# Substitutions in a minibinder against a KH type 1 domain protein

The target was a KH type 1 domain protein from the TACK group.

Target sequence: MKLESVVRAIGRGFNPEVAMKLLEDDYVLEVMDIRRFVGETKNALTRMRGRIIGEKGRAKTYIEERTNTKISVYGHTVSIIGRSYDVIAAREAIISLLEGSMHSTAYRLMERKIAEMSKRAIMDELMLEKALKEEKE

Starting binder sequence: MSEKQKLFVKILLLAAFEIYDELIEMRENGVDEDDDEVEEVKEHLRSVAEIAYKEADDPKIKKIAEEIKKYVDQQ

Co-folded model of the target and the binder:
């Protein structure tokens, strides 16, 4: 239910105005548990949160700007709001970081995913237009 | 007020309850009250409650938001 995703997003640290975008059809929420990647120790969690955010928030901001998403690092989770294909690209960078890759590697993988998702979004849009035209007929 | 604004305020209150449950779960799991993560959750709960207070027209809802803020301040 879309209302539940908005409540969940606010609960995972998102600004409520950002979370309300989830009511729009193509917006999705992705929530990832950092502990699944780095274990349950406080030190590992703190270090990984710092890697995702980056100095002065620059890593997080870079990913957000390149993918047109919003990212929340809150408690033991990192969460992403955005259009479905944008979230997939942002998720690529985040998972790469969670797995221990250098930031340059994570960004390169993200850029490749951006290109792939742009192509897929175009194809899906064409298929949707065909389906709506056939239903109207 | 508009039906959209009333919906927004309900969402804020539901989110506040979810954050409150998170705080309670942390305490039940033995997380230290001085832990930075507990403070992060408390500040977020306060922030959501403040927005609910500002956005609500209903005095009963404003009072609920104030009680949430008082709870956080007492912790």

All structures and changes in binding described here were computed, and none was measured.

## 1. N29->K

Under N29->K, predicted binding to the target was essentially unaffected. Neither asparagine nor lysine at this position in binder helix 1 made a lasting contact, so the added positive charge had no evident partner. The starting sequence remained the working design.

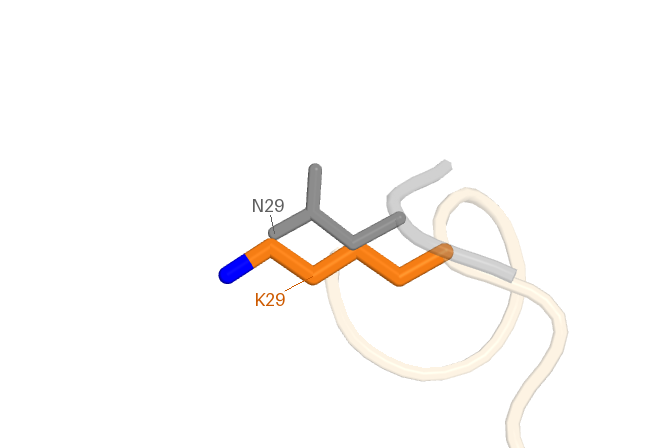
Close-up of N29->K, with the old side chain gray and the new one orange; target residues, blue in close-ups, are too distant to appear. Here and below, any dashes link polar atoms that lie close in one sampled model; the text follows the consensus of the predictions, so the two can differ.

## 2. L14->Y

Binding-wise, the L14->Y mutant was predicted to be impaired. L14 in binder helix 1 had rested against target V7, whereas the mutant could not be placed reliably on the target. A larger, hydroxyl-bearing ring may fit poorly where two aliphatic side chains had met. Leucine was retained.

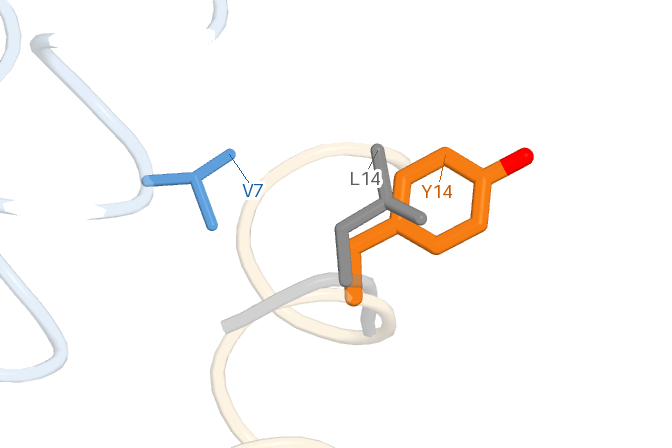
Close-up of L14->Y with target V7.

## 3. E22->I and E37->Y

The computed effect of E22->I with E37->Y on binding was negative. In the binder, E22 (helix 1) had formed a salt bridge with target R12 and a hydrogen bond to target Y74, while E37 (helix 2) lay against target G75. The mutant gave no dependable bound arrangement. Loss of the charge pair or crowding by the new ring could have been responsible, but the two were not separated. Both substitutions were discarded.

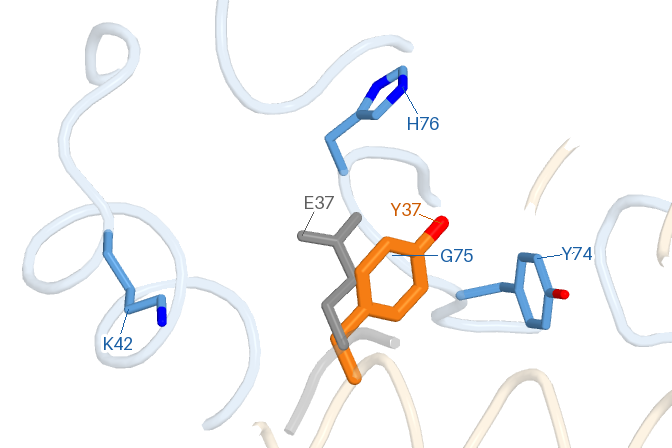
Close-up of E37->Y with target K42, Y74, G75 and H76.

## 4. E67->D

The expected effect of E67->D on affinity was beneficial. The substitution shortened an acidic side chain in binder helix 3, but neither residue engaged the target steadily, so the contacts did not explain the gain. D67 entered the working design.

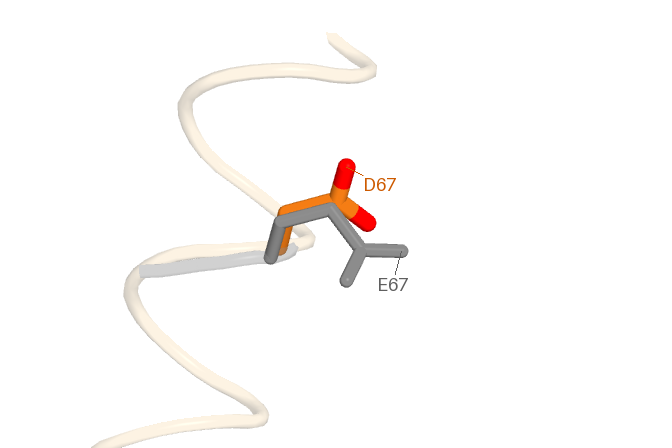
Close-up of E67->D, with no target residue near enough to draw.

## 5. E18->D

Compared with the working design, the predicted binding outcome for E18->D was neither a gain nor a loss. E18 in binder helix 1 only grazed target V7 and R8, and the shorter aspartate still brushed V7. With the charge preserved and the contact marginal, little was apparently at stake. E18 was kept.

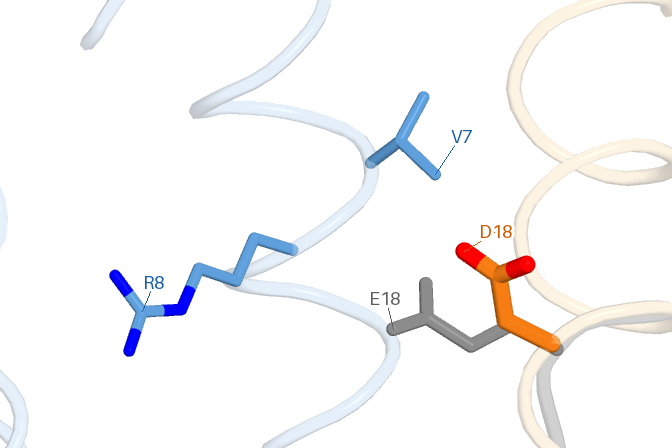
Close-up of E18->D with target V7 and R8.

## 6. K42->R

Against the target, the K42->R mutant was predicted to perform on par with the working design. Binder K42, in helix 2, had no persistent partner on the target, and the similarly charged arginine found none. The substitution was not adopted.

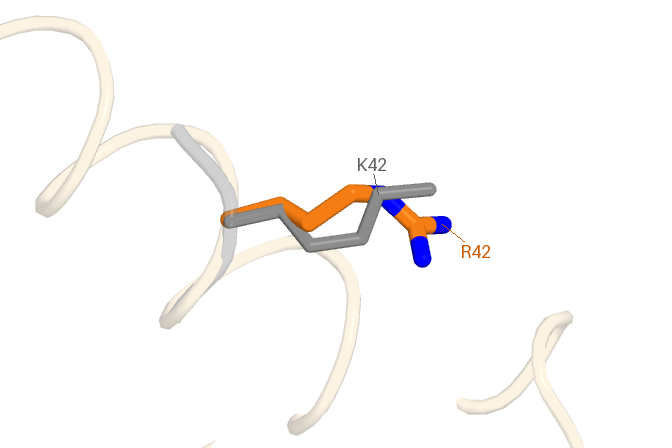
Close-up of binder K42->R, with no target residue in range.

## 7. E40->Q

Under E40->Q, modelled binding to the target was better. E40 in binder helix 2 had formed a salt bridge with target R49, packed against target Y74 and hydrogen-bonded to the backbone of target G75. Glutamine preserved the Y74 and G75 interactions, held R49 through a hydrogen bond instead, and added one to the backbone of target V73.

Unlike a carboxylate, an amide can donate hydrogen bonds as well as accept them. That probably suited this exposed stretch of target backbone well enough to outweigh the lost charge pair. Q40 was carried forward.

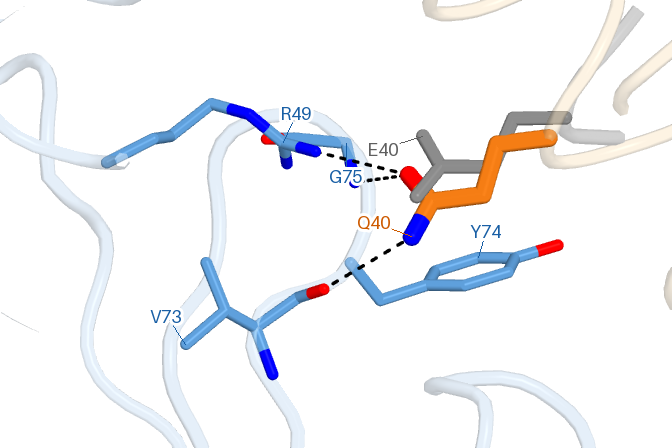
Close-up of E40->Q with target R49, V73, Y74 and G75.

## 8. E22->M

In predicted binding, the E22->M mutant was severely impaired. Methionine removed the charge that had paired binder helix 1 with target R12, and no reliable complex emerged. Together with the earlier mutant containing isoleucine here, this suggested that a hydrophobic side chain could not stand in for the salt bridge. E22 was retained.

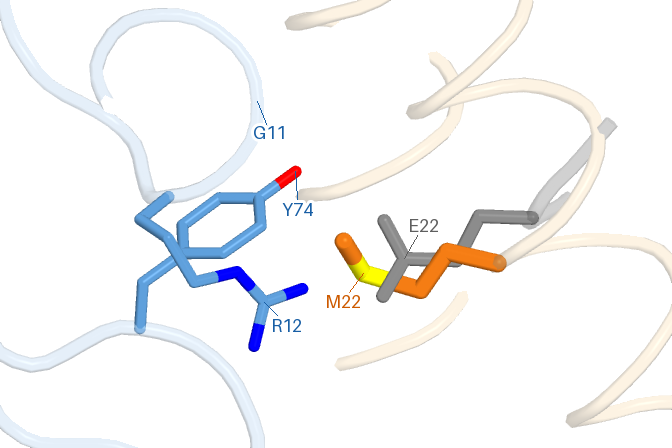
Close-up of E22->M with target G11, R12 and Y74.

## 9. K70->A

The modelled effect of K70->A on binding was neutral. Neither residue at this site in binder helix 3 maintained contact with the target, consistent with the long, basic side chain contributing little to recognition. The working design kept K70.

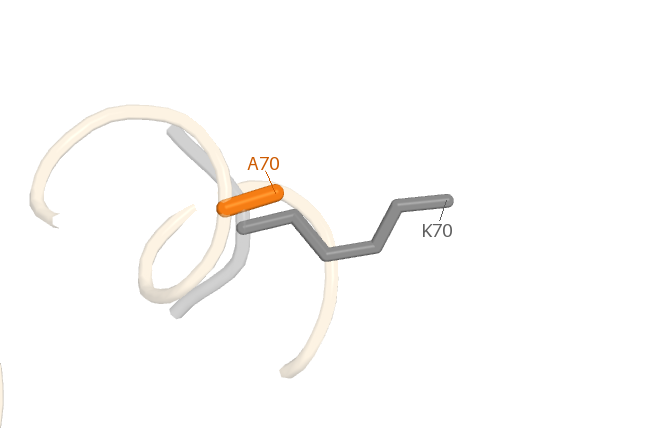
Close-up of K70->A, with no target residue close enough to show.

## 10. F8->Y

For affinity, F8->Y was predicted to be beneficial. In binder helix 1, tyrosine lay against target P16 and M20 just as phenylalanine had, preserving an aromatic face on these nonpolar side chains. Elsewhere, binder E18 settled more firmly against target V7. The new hydroxyl had no identified hydrogen-bond partner, so a small adjustment in how the helix sat was only a possible explanation. Y8 joined the working design.

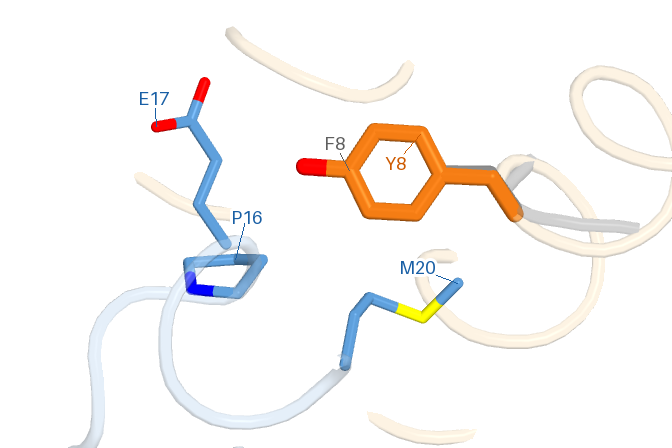
Close-up of F8->Y with target P16, E17 and M20.

## 11. Q40->E

Relative to the working design, the computed binding outcome for Q40->E was a loss. This reversal in binder helix 2 restored the salt bridge with target R49 but gave up the hydrogen bond to the target V73 backbone. Packing of binder E18 against target V7, and of binder V41 against target Y74, also disappeared. The result supported the inference that the amide's backbone bonding mattered more here than charge. Q40 stayed.

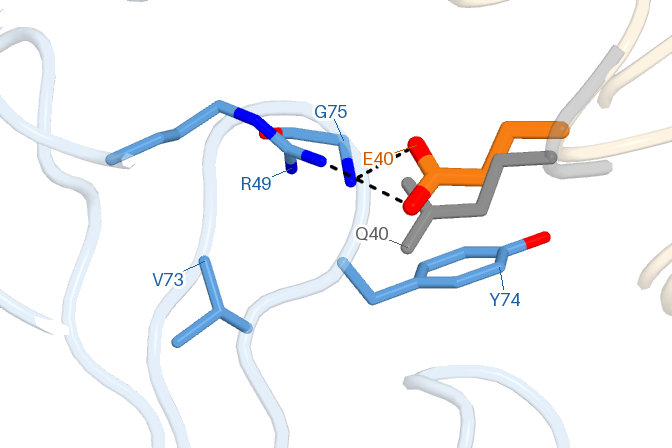
Close-up of Q40->E with target R49, V73, Y74 and G75.

## 12. L7->M

The L7->M mutant was expected to bind the target about as well as the working design. Both side chains reached from binder helix 1 to target L3, suggesting that either hydrophobic residue could supply this contact. L7 was kept.

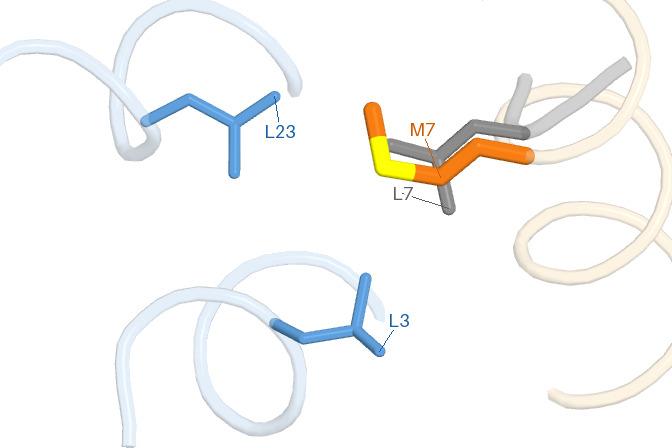
Close-up of L7->M with target L3 and L23.

## 13. E39->I and H44->N

Under E39->I with H44->N, predicted binding was better. Both sites lay in binder helix 2, where position 39 made no stable target contact before or after. H44 had hydrogen-bonded to the backbone of target I10 and packed against target G13 and Y74. Asparagine kept the I10 bond and the Y74 packing, lost the G13 contact and gained a hydrogen bond to Y74. Binder L7 also ceased to pack against target L3.

The compact amide may have matched the polar groups around target Y74 better than the histidine ring did, although neither substitution was tested alone and the gain could not be assigned to one. Both were carried forward.

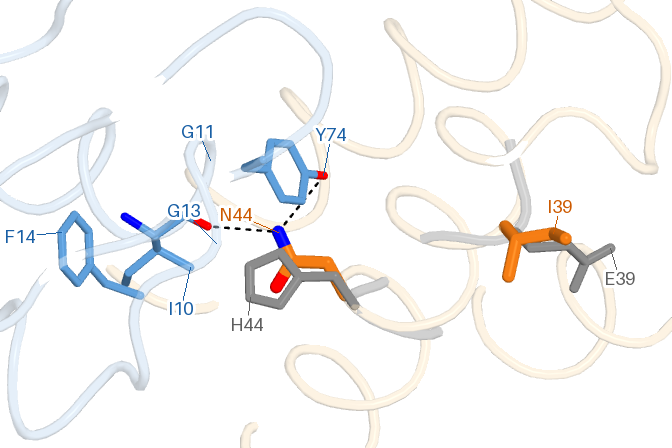
Close-up of H44->N and E39->I with target I10, G11, G13, F14 and Y74.

## 14. K70->A

In modelled binding, the K70->A mutant of the updated working design was essentially unchanged. This site in binder helix 3 still lacked a steady target contact with either side chain, and alanine was again not adopted.

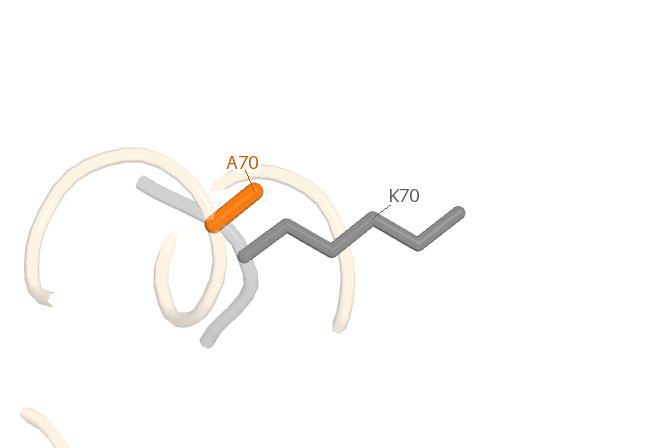
Close-up of K70->A, with the target too distant to be drawn.

## 15. K10->R and D34->N

The predicted effect of K10->R with D34->N on binding was neutral. The first preserved a positive charge in binder helix 1, and the second removed a negative charge from a binder loop. Neither position engaged the target consistently before or after, and neither substitution was kept.

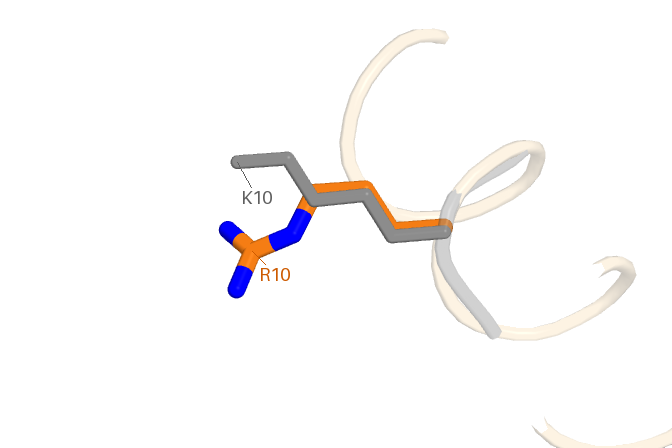
Close-up of K10->R, with no target residue in range.

## 16. K42->R

No appreciable effect on affinity was expected from K42->R in the updated working design. As before, neither basic side chain made a lasting target contact, despite the intervening substitutions nearby in binder helix 2. Lysine was retained.

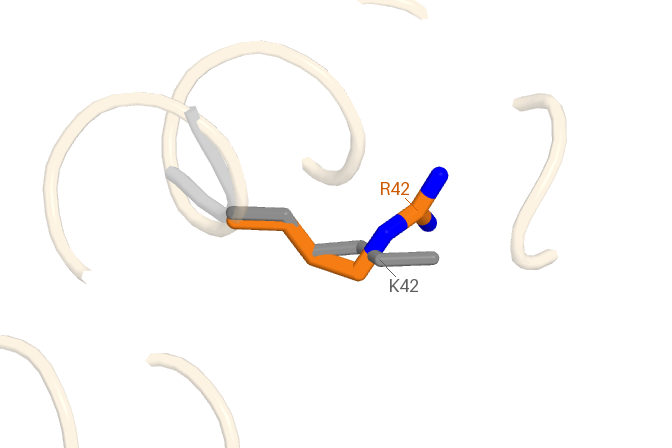
Close-up of binder K42->R, with no target residue near enough to draw.

## 17. Q75->S

Set against the working design, the predicted binding outcome for Q75->S was roughly even. The binder's C-terminal residue had no steady partner on the target as either glutamine or the smaller serine. Q75 was kept.

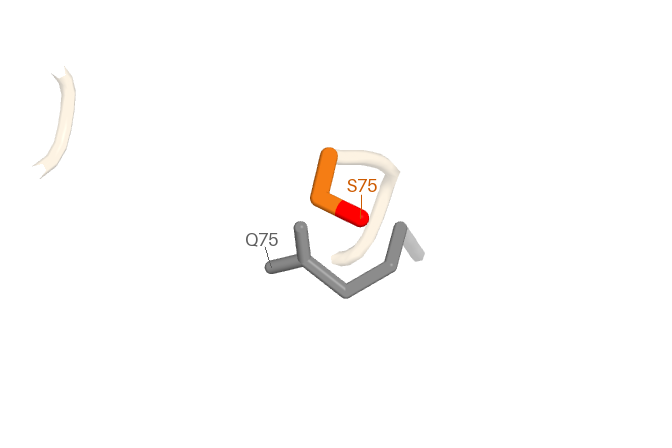
Close-up of Q75->S, with no target residue close enough to show.

## The final design and what the predictions favored

The best design carried F8->Y, E39->I, E40->Q, H44->N and E67->D. It was predicted to bind far better than the starting design, and its interface was modelled with confidence.

Final binder sequence: MSEKQKLYVKILLLAAFEIYDELIEMRENGVDEDDDEVIQVKENLRSVAEIAYKEADDPKIKKIAEDIKKYVDQQ

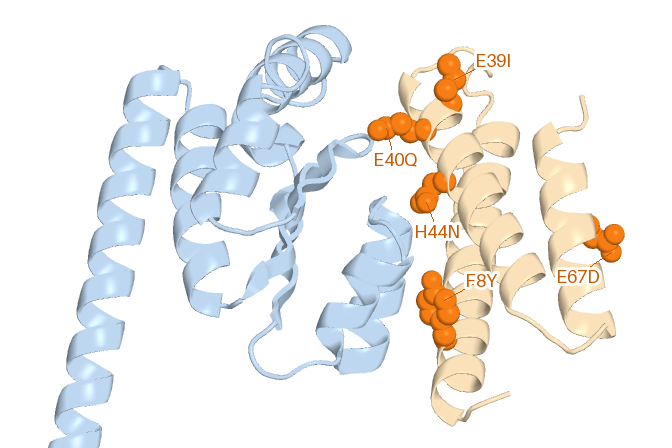
The whole final complex, with the target pale blue, the binder pale orange and the side chains that differ from the start as orange spheres.

The predictions favored a largely nonpolar face on binder helix 1. Y8 covered target P16 and M20, I11 met target L3, V6 and M20, and L12, L14, A15 and I19 rested on target P16, V7, I10 and G11, respectively. Tyrosine was preferred to phenylalanine at position 8, but leucine to tyrosine at position 14. Binder E18 also lay against target V7, and aspartate was tolerated there. Position 22 favored glutamate opposite target R12.

On binder helix 2, the predictions favored neutral amides able to hydrogen-bond to the target backbone. Q40, beside target R49 and V73 to G75, was supported by substitution in both directions, whereas N44, bonded to target I10 and Y74, was supported only together with binder I39. Binder E37, V41, V48 and I51 added packing against target G75, Y74, I10 and P16, respectively, and binder loop residue D35 paired with target K42. These supporting positions, like binder positions 11, 12, 15 and 19, were never varied individually.

The predictions disfavored a hydrophobic replacement for binder E22, a bulky tyrosine at position 14 and a return to glutamate at position 40. A salt bridge thus appeared worth preserving at target R12, while an amide served better beside target R49. Substitutions away from the interface mostly left predicted binding unchanged, with E67->D an unexplained exception.